Student: The target is a DUF1285 domain-containing protein: MVNIKILLDKEGNWYYAGQQIINEKVIELFYKSLTCKSGHYYLVYNGEEQKICVEDAPYFAEGVVEKDSWLYLKLKGGLMFPMEGPVYFKNRIPYTTVNNLPVKFTRKAFWALSRYFSEDGQKVICGNFCTKIVEEGEGDEKGTS

The starting design is a 63-residue minibinder: SIEAEVRRLKRIIDKVVDKVERGDYNIPDSVLFSAVFAFLKLFRERYLTEAEKREYVEYLFLQ

Co-folded model of the target and the binder:
């Protein structure tokens, strides 16, 4: 049995054996080293891999940046990726997908994204970029989009 | 040998420890990344004493 010591929690904080990691360079390393294989998450560097526990999502969007008629997600750890997949919801928390991995929006990032919503609330549109906003089931529980 | 490899990995970590002890927090990314992964490997394979674990966590994760 693998003894997993590294945890990425639901808020995007990293822990080693219950001790929160506060070294920002190490946090950047960990986000840059993340990979997913067969439904499990690992940190990989120079051929070494360490299995980790991810509670919710491996990536966290803290902001949205418009550049050259496209939208980019500003992620925890200093990564910046172009938006790709649809926006979807789990338990009313918004996510998207980049490189087939989930990205969880903070409330601040989702507010920034909302500036690009179509009037009917069904799409995110910025110049040449367009993606769907997928509703989480029944569309009438809190009103209309 | 295993002992020589363990010693080599500890030297990688100690480069970071030595810089931090001198108050030098400007550590090249490659040096830091190598040290962190050397630590994770040595910990997983059980080549660290409790004192070494505490020292390395302090210098790698809590700075």
């Amino acid at each position: 049995m693998v003894n997993i010591k590294i945890l990425l929690d639901k808020e995007g904080n990293w822990y080693y054996a219950g001790q929160q990691i506060i070294n920002e360079k190490v946090i950047e390393l960990f986000y840059k080293s993340l990979t997913c294989k067969s439904g499990h998450y690992y940190l990989v560097y120079n051929g070494e891999e360490q299995k980790i526990c991810v509670e919710d999502a491996p990536y966290f969007a803290e902001g949205v940046v418009e550049k050259d008629s496209w939208l980019y997600l500003k992620l925890k750890g200093g990564l910046m990726f172009p938006m790709e997949g649809p926006v979807y919801f789990k338990n009313r928390i918004p996510y998207t997908t980049v490189n087939n991995l989930p990205v969880k929006f903070t409330r601040k990032a989702f507010w920034a994204l909302s500036r690009y919503f179509s009037e009917d609330g069904q799409k995110v549109i910025c110049g040449n970029f367009c993606t769907k906003i997928v509703e989480e089931g029944e569309g009438d529980e809190k009103g209309t989009s | 040998s295993i002992e020589a490899e363990v010693r080599r990995l500890k030297r990688i970590i100690d480069k970071v420890v030595d810089k931090v002890e001198r108050g030098d927090y400007n550590i090249p990314d490659s040096v830091l990344f190598s040290a962190v992964f050397a630590f994770l490997k040595l910990f997983r394979e059980r080549y660290l004493t409790e004192a070494e674990k505490r020292e390395y966590v302090e210098y790698l994760f809590l700075q």

Where do they meet?

Tutor: The binder's helix 2 lies across the target's helical Val26, Leu29 and Phe30 and strand residues including Leu43 and Tyr45, with salt bridges to target Lys25 and Glu48. Helix 3 meets target Tyr16 and the loop from Ile21 to Asn23. All structures and changes in binding here are predicted, not measured.

Student: Binder Phe33 rests against target Leu29 and Tyr45. How would p.Phe33Met change engagement with the target?

Tutor: It strengthens predicted engagement, and this variant becomes the running best. Met33 keeps both neighbours and adds target Phe30, perhaps because a flexible chain fits this hydrophobic patch better than a rigid ring. Elsewhere, binder Ser30 gains a backbone hydrogen bond with target Tyr45, while binder Lys41 loses its salt bridge.

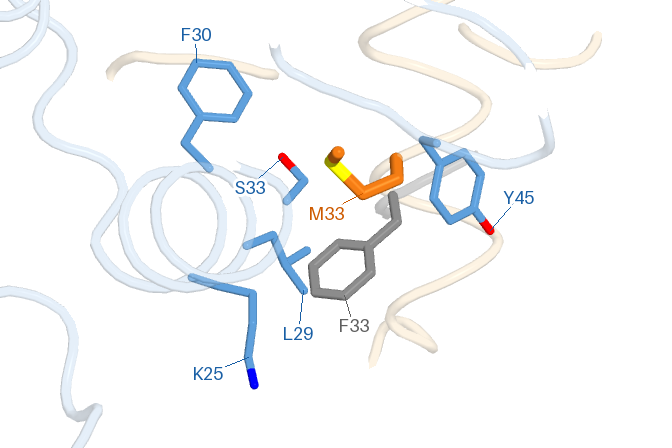
The p.Phe33Met site, with the old side chain gray, the new one orange, and target residues including Leu29, Phe30 and Tyr45 blue. Dashes in these pictures mark polar contacts in a single prediction; some don't hold up in repeat predictions, and the text doesn't count them.

Student: Binder Met33 sits on that patch, and Val36 touches target Phe30. Is binding better after p.Met33Gln and p.Val36Met, or not?

Tutor: It's predicted to be far worse. Gln33 hydrogen-bonds to target Ser33 but leaves Phe30, while Met36 spreads over target Val26, Leu29 and Phe30. Burying a polar amide may be costly, or the longer Met36 may crowd the interface.

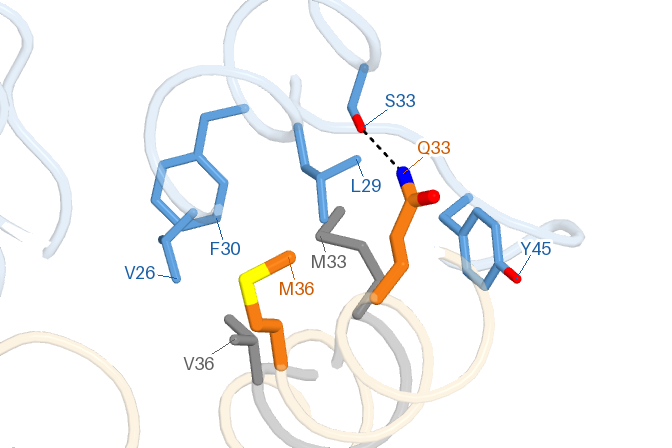
Mutations p.Met33Gln and p.Val36Met beside target Val26, Leu29, Phe30, Ser33 and Tyr45.

Student: Binder Ser30 has that bond with target Tyr45, which Ser34 grazes, and binder Phe61 nestles against target Tyr16, Ile21 and Val26. Would p.Ser30Gln, p.Ser34Leu and p.Phe61Met make binding worse or better?

Tutor: Much worse, by prediction. Leu34 settles against target Tyr45, but Gln30 loses the bond. Met61 keeps its backbone hydrogen bonds to target Ile22 and Asn23, yet of the ring's three partners retains only Ile21. That lost packing is a plausible cause.

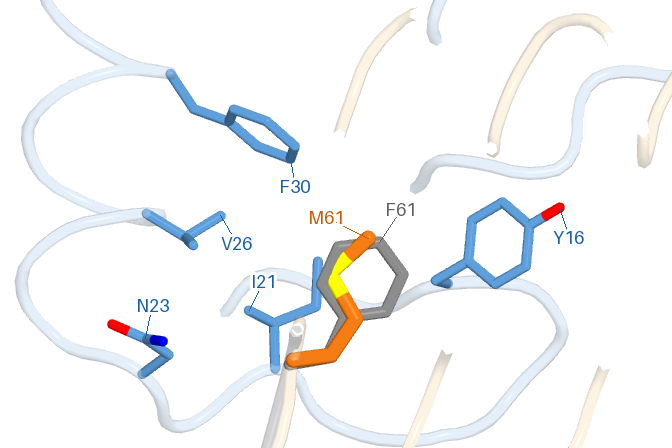
Mutation p.Phe61Met among target Tyr16, Ile21, Val26 and Phe30.

Student: Binder Leu32 touches target Lys25, Val26 and Leu29; Phe37 touches target Leu43, Tyr45, Glu48 and Gln50; and Leu40 touches target Ile6, Tyr16 and Gln50. Would a variant with p.Leu32Arg, p.Phe37Arg and p.Leu40Gly bind any differently from the running best?

Tutor: Yes, far more weakly in the prediction, which finds no reliable placement for it. Two new charges and a glycine probably strip helix 2 of its hydrophobic face, and glycine may also loosen the helix.

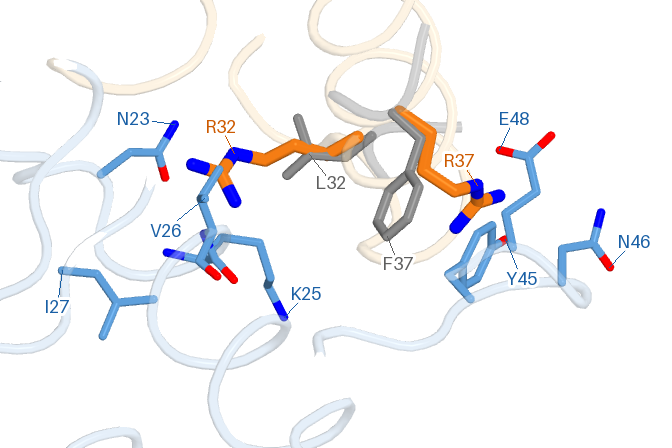
Mutations p.Phe37Arg and p.Leu32Arg, laid onto the earlier pose, near target Lys25, Val26, Tyr45 and Glu48.

Student: Take binder Leu32 again, on the target helix, and Phe61, against target Tyr16, Ile21 and Val26. Is binding diminished with p.Leu32Tyr and p.Phe61Ile?

Tutor: Yes, predicted binding is greatly diminished, and the pose is too uncertain to read contacts from. Tyrosine may be too bulky, or isoleucine too short to replace the ring.

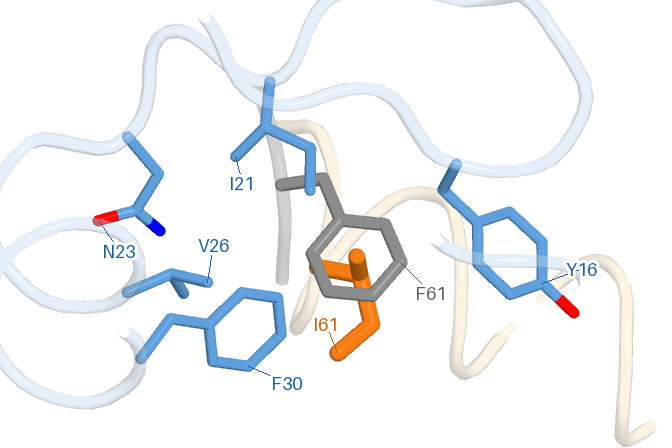
Mutation p.Phe61Ile with target Tyr16, Ile21, Val26 and Phe30.

Student: The binder's terminal Gln63 only brushes target Asn23. How would p.Gln63Leu change engagement?

Tutor: Computed engagement is about unchanged, so Gln63 stays. Leucine also just brushes Asn23, suggesting this position contributes little.

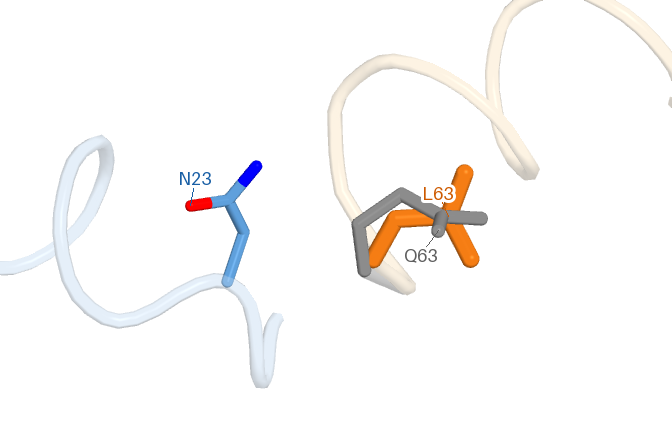
Mutation p.Gln63Leu beside target Asn23.

Student: Next to binder Phe61, with its three packing partners, Leu62 leans on target Gln19. Is binding better after p.Phe61His and p.Leu62Ser?

Tutor: No, it's predicted to be much worse, with no dependable pose. Histidine keeps a ring, but both replacements are smaller and more polar, which probably undermines the packing here.

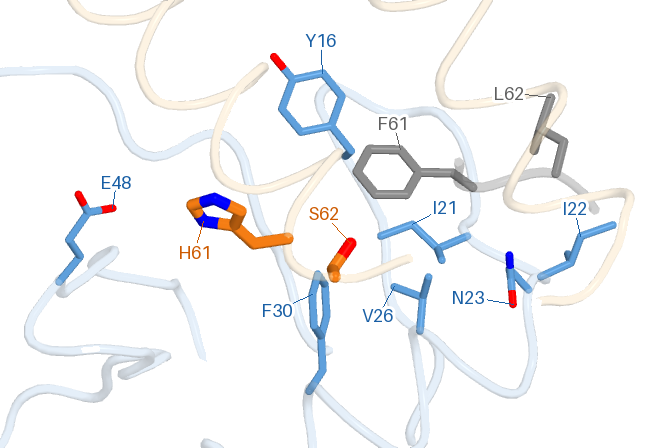
Mutations p.Phe61His and p.Leu62Ser, laid onto the earlier pose, near target Tyr16, Ile21, Asn23 and Val26.

Student: Binder Ser30 bonds with target Tyr45, Phe37 covers target Leu43, Tyr45, Glu48 and Gln50, and binder Phe43 touches target Lys5 and Tyr16. Hypothetically, would p.Ser30Asp, p.Phe37Met and p.Phe43Tyr make binding worse or better?

Tutor: Better, as modelled, and all three enter the running best. Asp30 loses the backbone bond, Met37 trades target Gln50 for Glu49, and Tyr43 keeps the same neighbours. Binder Lys41 regains its salt bridge to target Glu48, and Phe61 reaches target Phe30. Methionine may let the helix settle more comfortably, but no single mutation can take the credit.

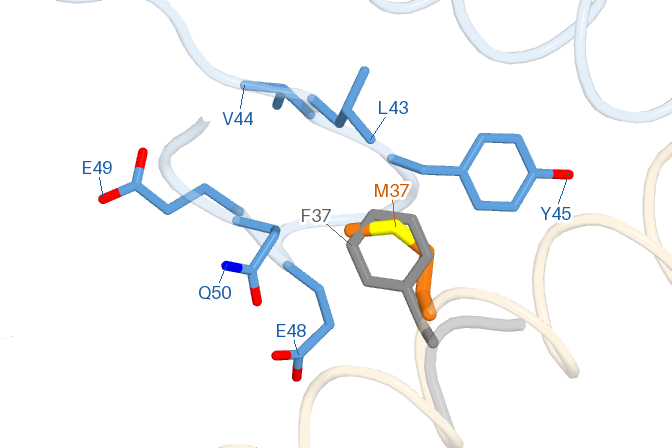
Mutation p.Phe37Met against target Leu43, Tyr45, Glu48, Glu49 and Gln50.

Student: Binder Asp29 pairs with target Lys25 and touches Leu29, close to the like-charged Glu28. Binder Leu32 touches target Lys25, Val26 and Leu29. Would p.Asp29Lys and p.Leu32Met leave binding any different?

Tutor: Yes, it's expected to be weaker. Met32 keeps the same partners. Lys29 pairs with target Glu28 instead of Lys25, but approaches the positive target Lys32. Those two lysines may make an acid the better fit, though Met32 could share the blame.

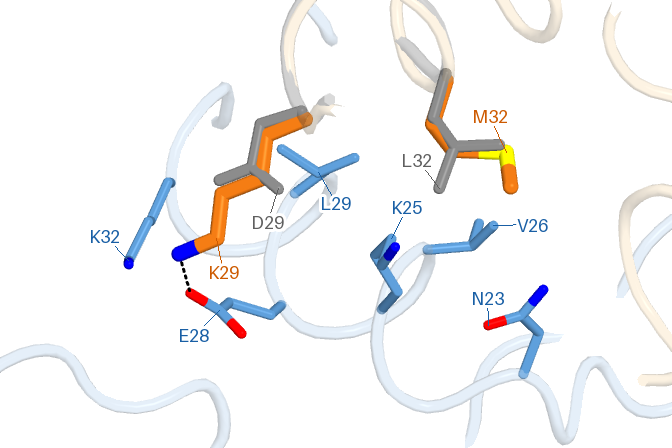
Mutations p.Leu32Met and p.Asp29Lys near target Lys25, Glu28, Leu29 and Lys32.

Student: Binder Met37 lies across the target strands, Lys41 pairs with target Glu48, and Leu60's backbone bonds to target Asn23. Is binding diminished with p.Met37Gly, p.Lys41His and p.Leu60Phe?

Tutor: Yes, sharply, in the prediction. Phe60 keeps the backbone bond, but Gly37 hardly reaches target Tyr45 and His41 makes no lasting contact. Binder Leu32, Phe39 and Leu40 also lose packing, suggesting that helix 2 sits less well overall.

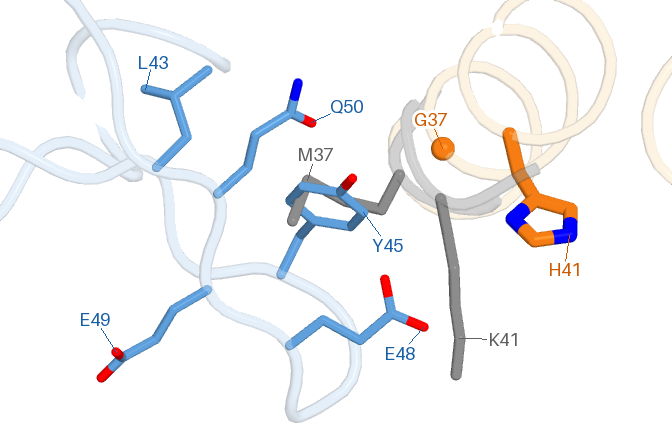
Mutations p.Met37Gly and p.Lys41His near target Leu43, Tyr45 and Glu48.

Student: Binder Leu32 rests on the target helix, Phe39 on target Tyr16, and Phe61 on target Tyr16, Ile21, Val26 and Phe30. How would p.Leu32Val, p.Phe39Asp and p.Phe61Val change engagement?

Tutor: They greatly weaken predicted engagement, leaving no trustworthy pose. The valines probably underfill their sites, while aspartate puts a charge where a ring was packed.

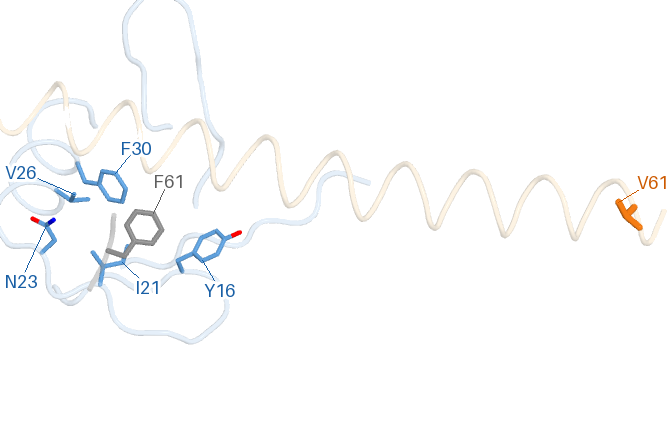
Mutation p.Phe61Val, laid onto the earlier pose, among target Tyr16, Ile21, Val26 and Phe30.

Student: Binder Ser34 skims target Tyr45 and Asn46, and binder Tyr43 lies against target Lys5 and Tyr16. Is binding better after p.Ser34Thr and p.Tyr43Ala, or not?

Tutor: Better, yes, by prediction, and both join the running best. Thr34 still only skims its neighbours, and Ala43 scarcely meets target Tyr16, so their own contacts don't explain it. Binder Asp30 now hydrogen-bonds to target Tyr45 and Asn46, which may reflect a helpful shift of the helix.

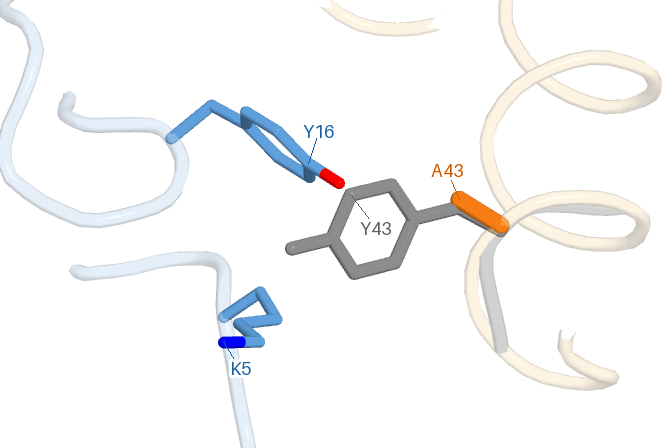
Mutation p.Tyr43Ala beside target Lys5 and Tyr16.

Student: With binder Ala43 just grazing target Tyr16, would p.Ala43Ser make binding worse or better?

Tutor: Neither, as computed, so Ala43 stays. Serine touches Tyr16 and hydrogen-bonds to it, but that may only repay the cost of taking its hydroxyl out of water.

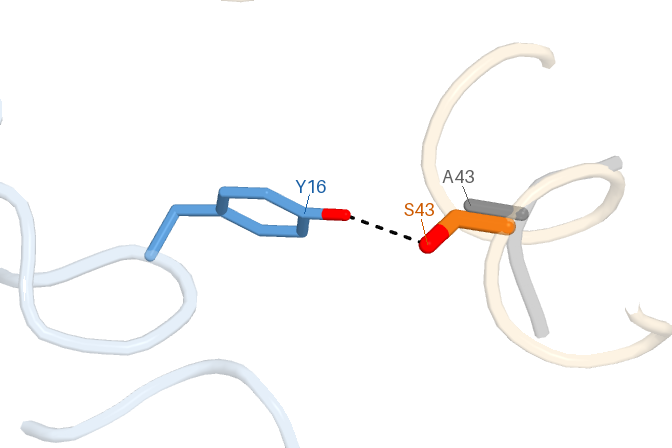
Mutation p.Ala43Ser beside target Tyr16.

Student: Binder Met33 touches target Leu29, Phe30 and Tyr45, Arg44 hydrogen-bonds to target Gln50, and Phe61 spans target Tyr16, Ile21, Val26 and Phe30. Would a variant with p.Met33Trp, p.Arg44Leu and p.Phe61Leu bind any differently?

Tutor: Yes, it's predicted to bind more weakly. Trp33 gains target Ser33 and Leu43 but loses Phe30. Leu44 exchanges the hydrogen bond for contact with target Asn3, and Leu61 loses target Val26 and Phe30. Binder Asp30 also swaps its new bonds for a backbone one. Poorer coverage of the target helix is one likely contributor.

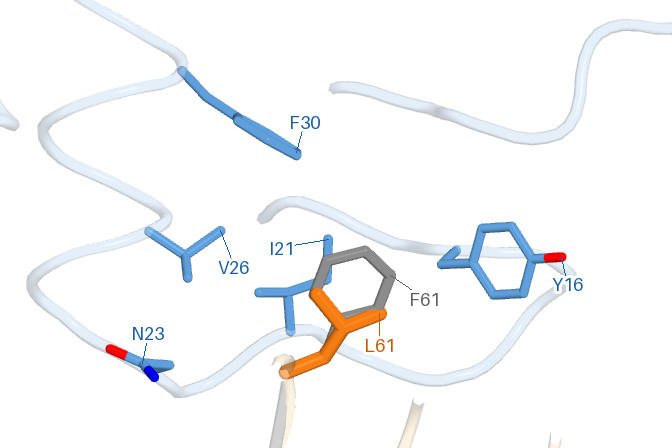
Mutation p.Phe61Leu among target Tyr16, Ile21, Val26 and Phe30.

Student: Binder Asp29 pairs with target Lys25, and Leu62 touches target Gln19. Is binding diminished with p.Asp29Asn and p.Leu62His?

Tutor: Yes, modelled binding falls steeply, and the binder adopts a different pose. Asn29 now meets target Lys108 and hydrogen-bonds to Trp111, while His62 has no stable partner. Losing a salt bridge and a packing contact together may unseat the original arrangement.

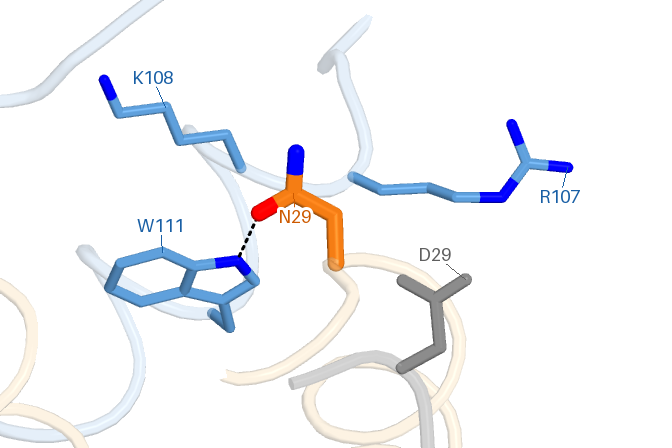
Mutation p.Asp29Asn, with the old binder laid onto the new pose, near target Arg107, Lys108 and Trp111.

Student: Binder Ala51 has no consistent target contact, and Lys53 only brushes target Tyr16. How would p.Ala51Glu and p.Lys53Ala change engagement?

Tutor: Predicted engagement is essentially unchanged, and neither is kept. Neither new residue holds a contact with the target, which probably explains the tolerance.

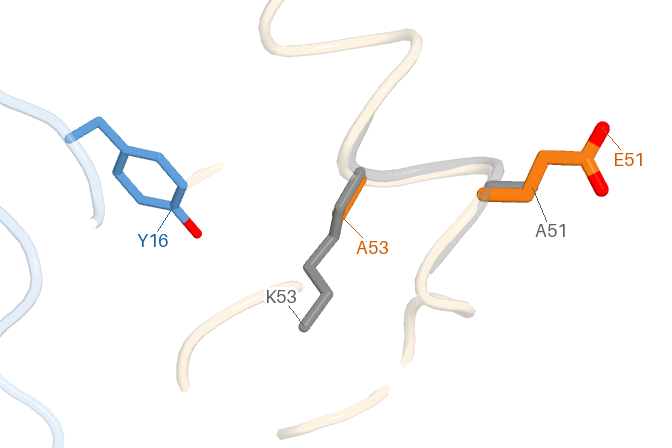
Mutations p.Lys53Ala and p.Ala51Glu with target Tyr16.

Student: Which design is best overall?

Tutor: The one carrying p.Ser30Asp, p.Phe33Met, p.Ser34Thr, p.Phe37Met and p.Phe43Ala. Its interface is confidently modelled, and it is predicted to bind far better than the start: SIEAEVRRLKRIIDKVVDKVERGDYNIPDDVLMTAVMAFLKLARERYLTEAEKREYVEYLFLQ

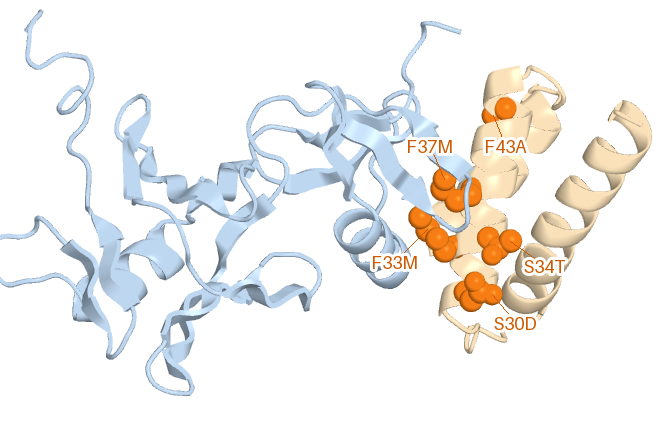
The final complex, with the target pale blue, the binder pale orange, and side chains that differ from the start as orange spheres.

Student: So what does this target want from a binder?

Tutor: The predictions favor a hydrophobic stripe on helix 2. Binder Leu32, Met33 and Val36 cover the target helix, while binder Met37, Phe39 and Leu40 cover the strands. Methionine over phenylalanine at 33 is the only gain isolated by a single mutation. On helix 3, they favor Phe61, with its ring among target Tyr16, Ile21, Val26 and Phe30 and its backbone bonded to the loop. Every variant replacing it fares worse, although each carries other mutations too.

Around that core, they favor matched polar groups: binder Asp29 with target Lys25, Asp30 with target Tyr45 and Asn46, and Lys41 with target Glu48. Binder position 43 needs no ring, and 51, 53 and 63 tolerate the changes tried. The predictions argue against polar residues or glycine in the core, smaller side chains at 61, and giving up the acid at 29, with the caution that these lessons come from combined mutations.